# Designing a nanobody against a Paraburkholderia LprI-domain protein

The surface covered by this nanobody (VHH) consisted of several helices and a loop, with a mix of hydrophobic, polar and charged side chains. It belongs to the lysozyme inhibitor LprI N-terminal domain-containing protein from Paraburkholderia, of which the sequence below may be one domain.

Target: MMQAIRKFIPLFALLFLVQANASQTTDPECLNHLGGGQGDVECYGGLTNMVVADSKSTYLKIFKTIPKNNPNSTRLKAYATAQDHDTQFCKLKMQAPSGWVSDSSAPLLNMYDAVYAECVYDLRKSENKFLHDVLDSINK

Starting nanobody: QVQLVETGGGLVQPGGSLRLSCTASGFTFTIILATWYRQAPGKQRELVAVIIDDDDRTNYTDSVRGRFTISRDNTKNMVYLQMNSLKPEDTAVYYCNVLFTGSWGQGTQVTVSS

Here is the predicted structure of the unmutated complex.
Amino acid sequence: MMQAIRKFIPLFALLFLVQANASQTTDPECLNHLGGGQGDVECYGGLTNMVVADSKSTYLKIFKTIPKNNPNSTRLKAYATAQDHDTQFCKLKMQAPSGWVSDSSAPLLNMYDAVYAECVYDLRKSENKFLHDVLDSINK
Amino acid sequence: QVQLVETGGGLVQPGGSLRLSCTASGFTFTIILATWYRQAPGKQRELVAVIIDDDDRTNYTDSVRGRFTISRDNTKNMVYLQMNSLKPEDTAVYYCNVLFTGSWGQGTQVTVSS
């Protein structure tokens, strides 16, 4: 009875979950840096900078379309502020694998720093997509 | 597109101090990760100090821990390296890297000699 409940997820579902997780966490441009924390941090840092630059450009394009004294100017600014604030929650992803250690005497740029850098990149990509969706919808 | 300029190097006696500055220009963004590297003559470039995330978490190579302090000012797009109790083995060209673009600036020379 309890054995059957624990095996509720069929073998195909388990394989699907493994493949989904693997494809979700890998960026082709950073794949070549899997051998070290420093390389991965540097790669995700570069990708993040490019995405943030594009997001700031896209933000300005949207802002220019909003009429004066329209409350959506304030909403757009609040959205951007919230996205900056949300990057701190990547500490949850970084510290969970290390057993919630907040102090590091570990080597420079280690595997946990790479998890943090990737998490920040993923959040900035999501912000970028949202801003582009808004911009694209203005004419539709 | 992003340009990095390191300043603040010079000649100093052992036990002295220097403050290195790194200016990032090209566009406006929040600096999330910044590093200092150094390269002594005939040696490979080595990572010296790092500052990461919105909590300004820092780490250092063992040879500089307790003597060097990395910091940043996102309102000015500036990164700093405060170097105290300098030793002859700290002699190197120091480079900052804010954007991990694979590009290096000219760096700033630090020479610690009697």

All structures and binding effects described here were computed, not measured. Residues are numbered sequentially along each chain, without an antibody numbering scheme. In each round a script mutated the best nanobody so far, called the template, and the variant was compared with it.

## Round 1: L33M/I52F/D55S

The starting nanobody could not be placed reliably on the target, so Leu33 in CDR1 and Ile52 and Asp55 in CDR2 had no assignable contacts. With L33M/I52F/D55S it ranked better, and this variant became the template.

Met33 lay against the target's Val41 and Gly45, with a backbone hydrogen bond to Asn49. Phe52 covered the target's Val41, Leu109, Asp113 and Tyr116, while Ser55 only grazed Tyr116. Filling this largely hydrophobic patch probably helped, though no single mutation could be credited.

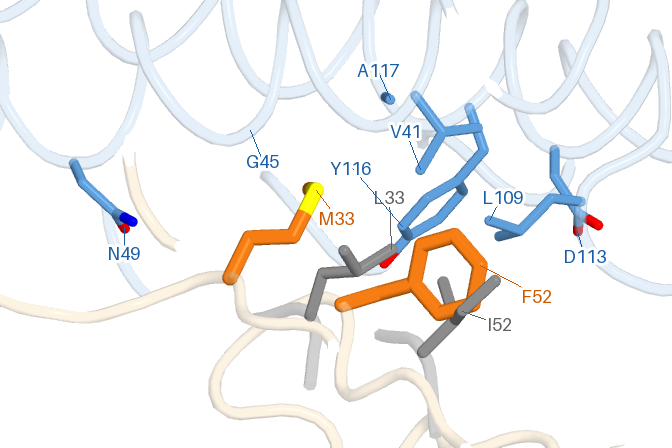
L33M and I52F near the target's Val41, Gly45 and Tyr116, with old side chains gray, new ones orange and target residues blue. Throughout, dashed lines are the polar contacts of just the one model drawn; the text follows the consensus of the predictions, so the two can differ.

## Round 2: R57H

Arg57 in CDR2 rested on the target's Met94 and Tyr116 and formed a salt bridge with Asp113. R57H alone brought a large predicted gain and was carried forward.

His57 gave up the salt bridge but kept both packing partners and added the target's Lys91, which also paired with the nanobody's Asp54. Met33 reached the target's Val120. A compact, mostly neutral ring may suit the space beside a lysine better than a long cation does.

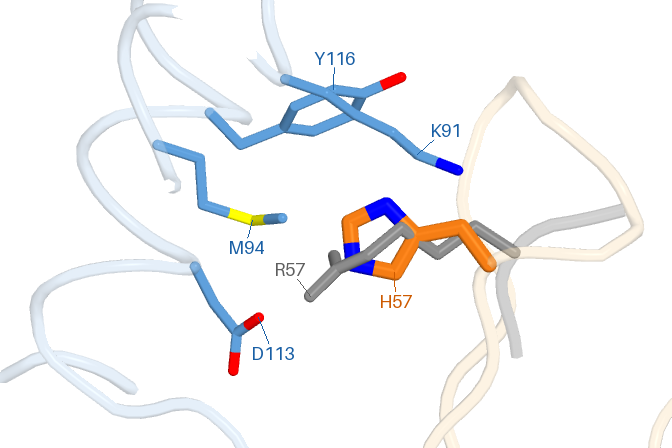
R57H with the target's Lys91, Met94, Asp113 and Tyr116.

## Round 3: T30D/T101S

Thr30 in CDR1 touched the target's Val52 and hydrogen-bonded to Lys56, whereas Thr101 in CDR3 had no lasting contact. Predicted binding was sharply reduced, and the template stayed.

Asp30 formed a salt bridge with the target's Lys56 but left Val52, and the nanobody's Phe100 came off the target's Gly45. Ser101 made no steady contact. An exposed ion pair may have been poor compensation for the lost packing.

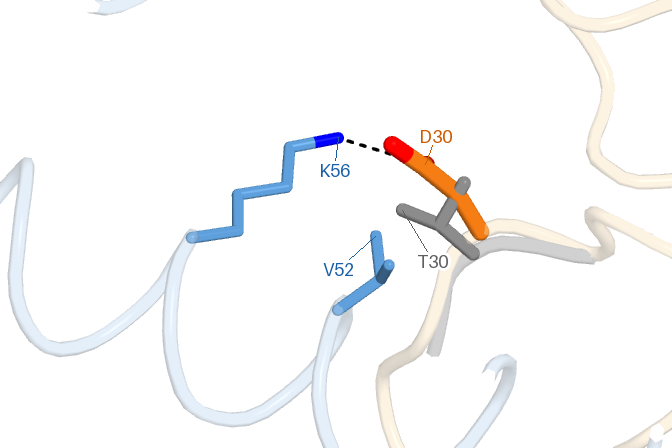
T30D beside the target's Val52 and Lys56.

## Round 4: I32P/D53G/F100I

Ile32 in CDR1 lay on the target's Thr48 and Val52, its backbone bonded to Asn49. Asp53 in CDR2 hydrogen-bonded to the target's Thr87 and Tyr116, and Phe100 in CDR3 covered Glu42, Gly45 and Gly46. The variant ranked far worse and was dropped.

The pose shifted. Pro32 kept its packing but lost the backbone bond, Gly53 held nothing, and Ile100 only brushed the target's Met50. Any of these losses could have mattered, including that of a flat ring over the helix's two glycines.

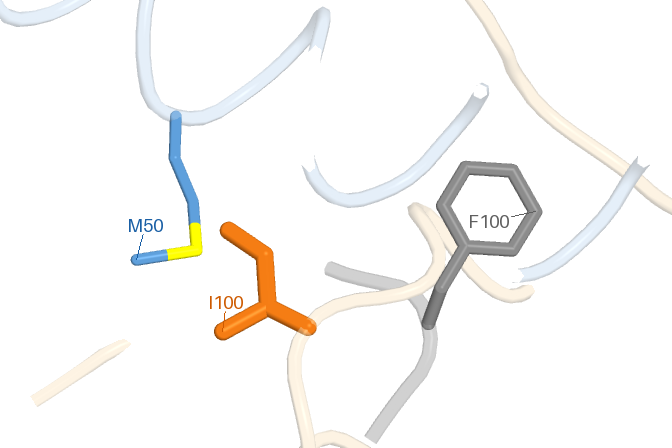
F100I near the target's Met50, with the old nanobody laid onto the new pose.

## Round 5: I32L/L99N/G102D

Ile32 was changed again, along with two CDR3 residues: Leu99, which touched the target's Met50, and Gly102, which had no steady partner. A large predicted loss left the template in place.

Leu32 retained only the target's Thr48, Asn99 traded Met50 for a hydrogen bond to Asn49, and Asp102 stayed free. The backbone bonds from nanobody positions 32 and 33 to Asn49 both disappeared, suggesting that CDR1 sat less well on the helix.

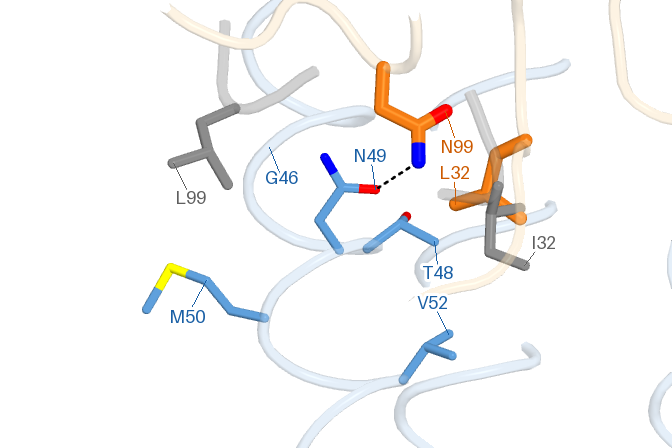
I32L and L99N with the target's Thr48, Asn49, Met50 and Val52.

## Round 6: I32S/D54E/S103L

Besides Ile32, this round altered Asp54 in CDR2, the salt-bridge partner of the target's Lys91, and Ser103 in CDR3, which had no stable contact. The predicted effect was strongly negative, so the mutations were discarded.

Ser32 preserved the backbone bond but none of the packing. Glu54 lost the salt bridge and brought its charge close to the target's Asp84, and Leu103 found no partner. Lost hydrophobic contact and charge repulsion were both plausible causes.

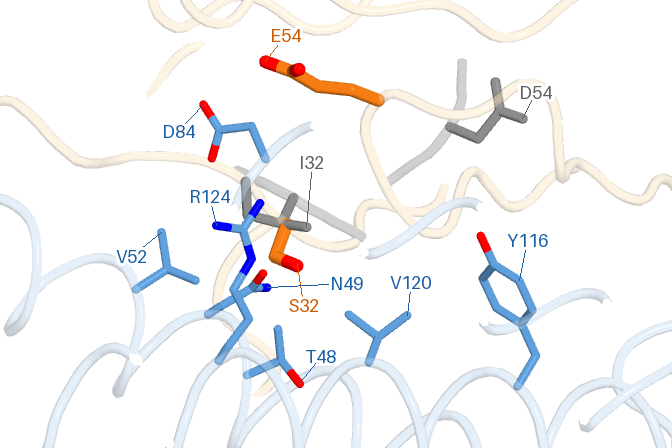
I32S and D54E with the target's Asn49, Val52 and Asp84.

## Round 7: F29Y/T30V/T101M

Phe29 in CDR1 skimmed the target's Ala53, Thr30 engaged Val52 and Lys56, and Thr101 was free. The variant was predicted to bind worse and was not kept.

Tyr29 settled on the target's Asn49, and Met101 remained free. Val30 matched threonine's packing but had no hydroxyl to bond with Lys56, which may account for part of the loss.

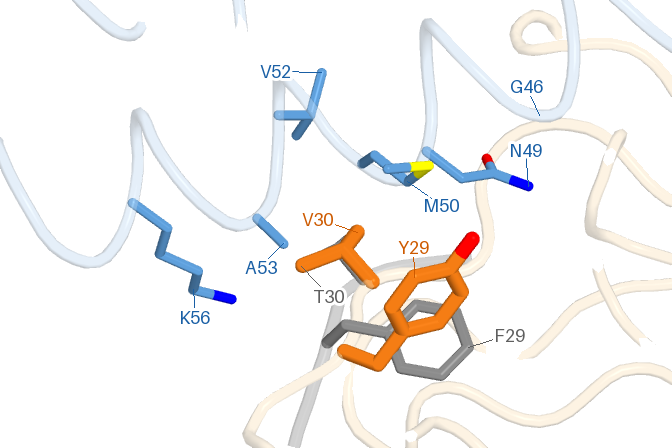
F29Y and T30V with the target's Asn49, Val52, Ala53 and Lys56.

## Round 8: M33I/F52M/T101L

Met33 spanned the target's Gly45, Ala117 and Val120, with its backbone bonded to Asn49. Phe52 lay on the target's Val41, Asp113 and Tyr116, and Thr101 had no partner. This combination ranked far worse, and the template was retained.

Ile33 touched only the target's Gly45, Met52 lost Val41, and Leu101 added no contact. The shorter, branched isoleucine apparently could not bridge the two helices as methionine had.

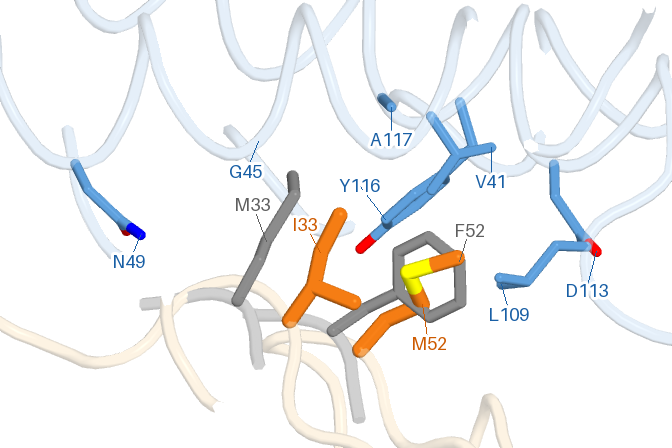
M33I and F52M with the target's Val41, Gly45, Tyr116 and Ala117.

## Round 9: T30I/F52P/S103W

These mutations replaced Thr30, bonded to the target's Lys56, Phe52 on the Val41–Tyr116 patch, and the uninvolved Ser103. The result was a large predicted loss, and none was kept.

No reliable pose emerged, so contacts could not explain the outcome. Proline may have distorted CDR2 as well as removing its phenyl ring.

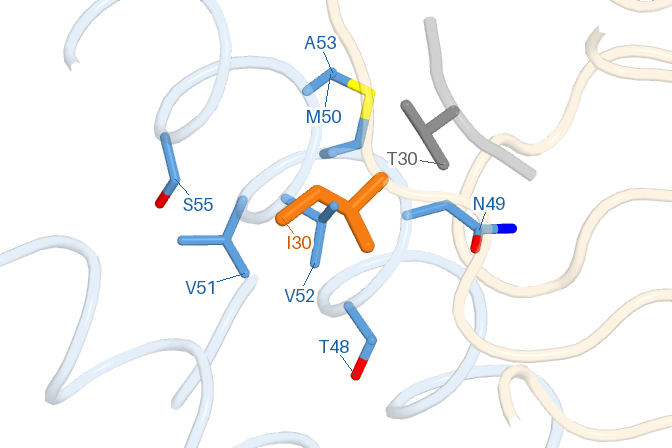
T30I near the target's Val52 and Ala53, with the variant laid onto the earlier design's pose.

## Round 10: M33F/F52I

Met33 and Phe52 together covered the target's surface from Val41 and Gly45 across to Tyr116 and Val120. With M33F/F52I, predicted binding was reduced and the template stood.

Phe33 lay along the target's Val41, Glu42 and Gly45, leaving Ala117 and Val120, while Ile52 touched Val41, Tyr116 and Ala117. The nanobody's Asp53 lost its bond to Tyr116, and Asp54 its salt bridge. Moving the ring to position 33 seems to have unsettled CDR2.

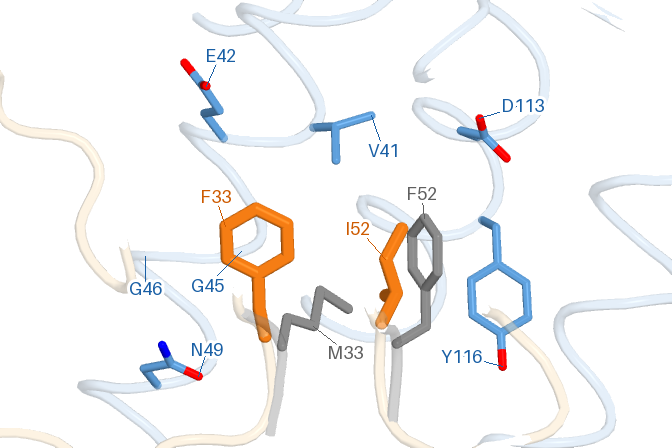
M33F and F52I with the target's Val41, Glu42, Gly45 and Tyr116.

## Round 11: I31S/D54S/N59S

Ile31 in CDR1 hardly reached the target's Asn49, Asp54 paired with Lys91, and Asn59 in CDR2 rested on Leu108. The predicted effect was positive, making this variant the template.

The pose shifted. Ser31 hydrogen-bonded to the target's Asp84 and Ser54 to that residue's backbone, while Ser59 touched Leu109 and bonded to Asp113. The nanobody's Thr28 and Thr30 gained backbone bonds to the target's Lys56, although Ile32 lost its bond to Asn49. Small, neutral side chains probably allowed a closer fit beside the two target aspartates.

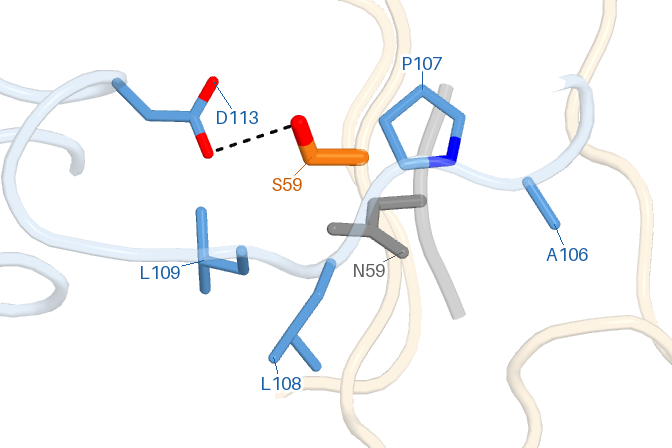
N59S beside the target's Leu108, Leu109 and Asp113.

## Round 12: S59N

S59N restored asparagine where Ser59 met the target's Leu109 and Asp113. This single reversal ranked far worse, so serine stayed.

Asn59 returned to the target's Leu108. The hydrogen bonds from nanobody positions 57 and 59 to Asp113 vanished, as did the one from Ser31 to Asp84. Position 59 thus mattered on its own in this template, perhaps because the larger amide disturbed the seating of the whole nanobody.

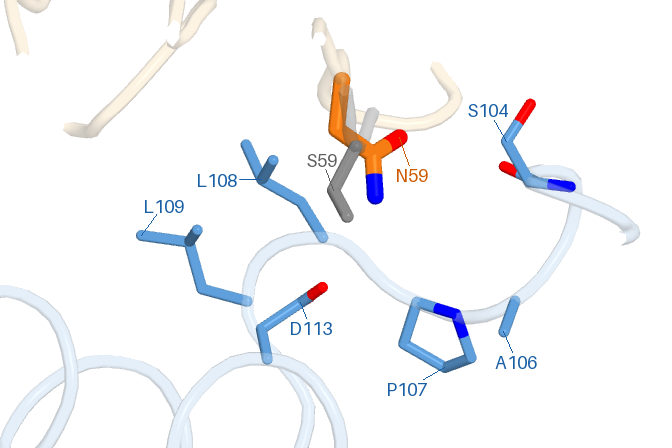
S59N with the target's Leu108, Leu109 and Asp113.

## Round 13: T30D/F52H/S59F

Thr30 held the target's Lys56 through a backbone bond, Phe52 covered Val41, Asp113 and Tyr116, and Ser59 engaged Leu109 and Asp113. The variant was predicted to bind worse and was set aside.

Asp30 added a salt bridge to the target's Lys56. His52 touched only Tyr116 and Ala117, and Phe59 lay on Asn110 and Asp113 without a hydrogen bond. Losing contact with the target's Val41 and Leu109 may have outweighed the ion pair.

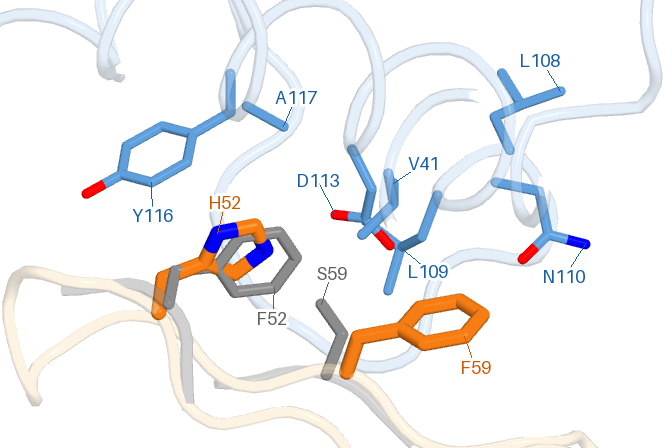
F52H and S59F with the target's Val41, Asn110, Asp113 and Tyr116.

## Round 14: S31N/F52V

Ser31 was bonded to the target's Asp84, and Phe52 still spanned Val41, Asp113 and Tyr116. The pair of mutations gave a predicted loss and was not adopted.

Asn31 kept the bond and also touched the target's Arg124, but Val52 of the nanobody reached only Tyr116. An underfilled patch at position 52 was the likelier cause.

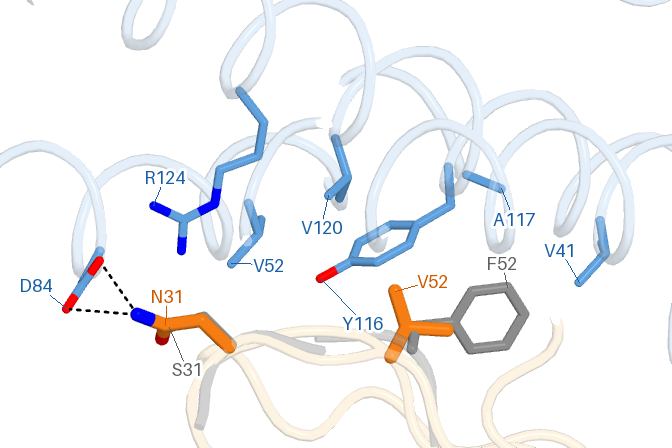
S31N and F52V with the target's Val41, Asp84, Tyr116 and Arg124.

## Round 15: T30R/S31A/S54D

Thr30 bonded to the target's Lys56, Ser31 to Asp84, and Ser54 to the backbone of Asp84. Predicted binding was greatly reduced, leaving the template as it was.

In a shifted pose, Arg30 formed a salt bridge with the target's Asp84, Ala31 had no steady contact, and Asp54 merely brushed Lys91. The nanobody's Thr28 also lost its bonds to the target's Lys56. One ion pair apparently could not replace this hydrogen-bond network.

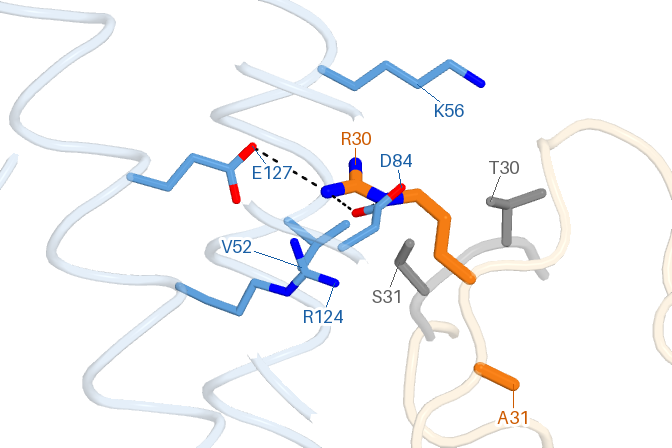
T30R and S31A with the target's Lys56 and Asp84.

## Round 16: S31G/F52Y

S31G/F52Y altered the serine bonded to the target's Asp84 and the ring lying on Val41, Asp113 and Tyr116. The variant ranked better and became the template.

Tyr52 kept the same partners, and Gly31 lightly touched the target's Asn49, Val52, Asp84 and Arg124. The nanobody's Asp53 traded packing on the target's Val120 for Thr87. The contacts did not clearly explain the gain, though glycine may have let CDR1 settle closer.

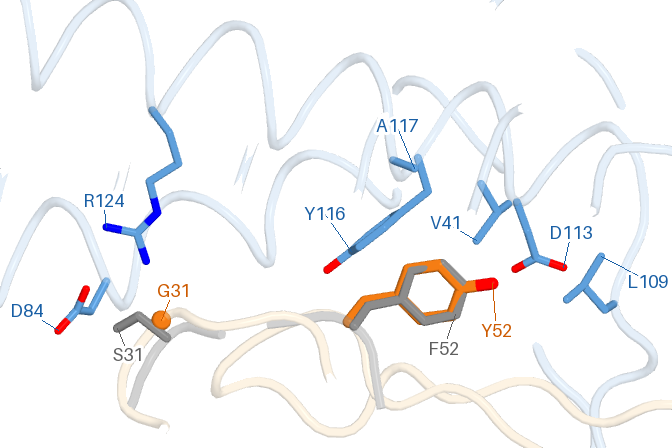
S31G and F52Y with the target's Val41, Asp84, Asp113 and Tyr116.

## Round 17: S59T

Ser59 now only packed against the target's Leu109. With S59T, predicted binding was essentially unchanged, and the template kept serine.

Thr59 touched the target's Leu109 and Asp113, while the nanobody's Asp62 left Leu108. The site seemed to have room for an extra methyl group without benefiting from it.

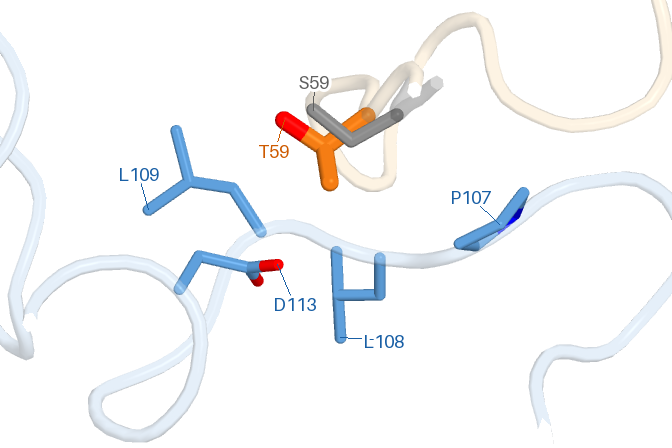
S59T with the target's Leu108, Leu109 and Asp113.

## What the predictions favor

The best design came from round 16 and carried I31G/L33M/I52Y/D54S/D55S/R57H/N59S relative to the start. It ranked far better than the starting nanobody and had a confidently predicted interface.

Final nanobody: QVQLVETGGGLVQPGGSLRLSCTASGFTFTGIMATWYRQAPGKQRELVAVIYDSSDHTSYTDSVRGRFTISRDNTKNMVYLQMNSLKPEDTAVYYCNVLFTGSWGQGTQVTVSS

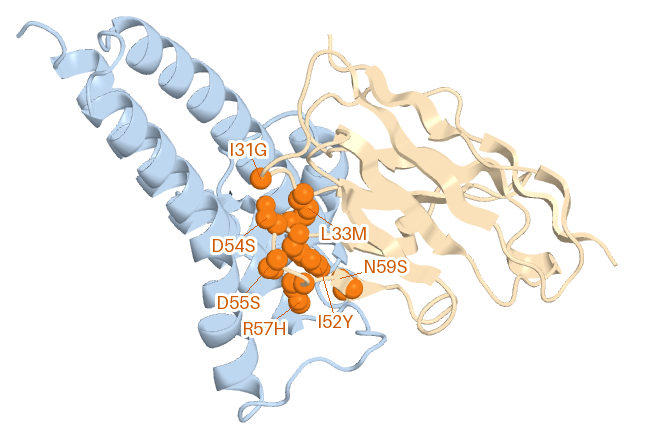
The final complex, with the target pale blue, the nanobody pale orange and side chains that differ from the start as orange spheres.

The clearest evidence came from single mutations in CDR2. The predictions favored histidine over arginine at position 57, among the target's Lys91, Met94, Asp113 and Tyr116. At position 59, beside the target's Leu109, they favored serine or threonine over asparagine.

Other preferences were inferred from combined mutations. Position 52 did best with tyrosine or phenylalanine spanning the target's Val41 and Tyr116, next to the nanobody's Asp53, which hydrogen-bonded to Thr87 and Tyr116. Positions 31 and 54 suited small, neutral residues near the target's Asp84.

Along the target helix from Glu42 to Lys56, the predictions favored keeping the nanobody's hydrophobic Ile32, Met33, Leu99 and Phe100, with Thr28 and Thr30 bonding to Lys56. The framework also contributed, with Tyr37 on the target's Glu42 and Tyr60, Asp62 and Arg65 along its Ala106–Leu109 loop.

The predictions argued against charged residues at position 30 despite their salt bridges, glutamate at 54, smaller or nonaromatic residues at 52, and any tested replacement for Ile32 or Met33. Mutations at positions 101–103 made no steady contacts and appeared only in variants that ranked worse.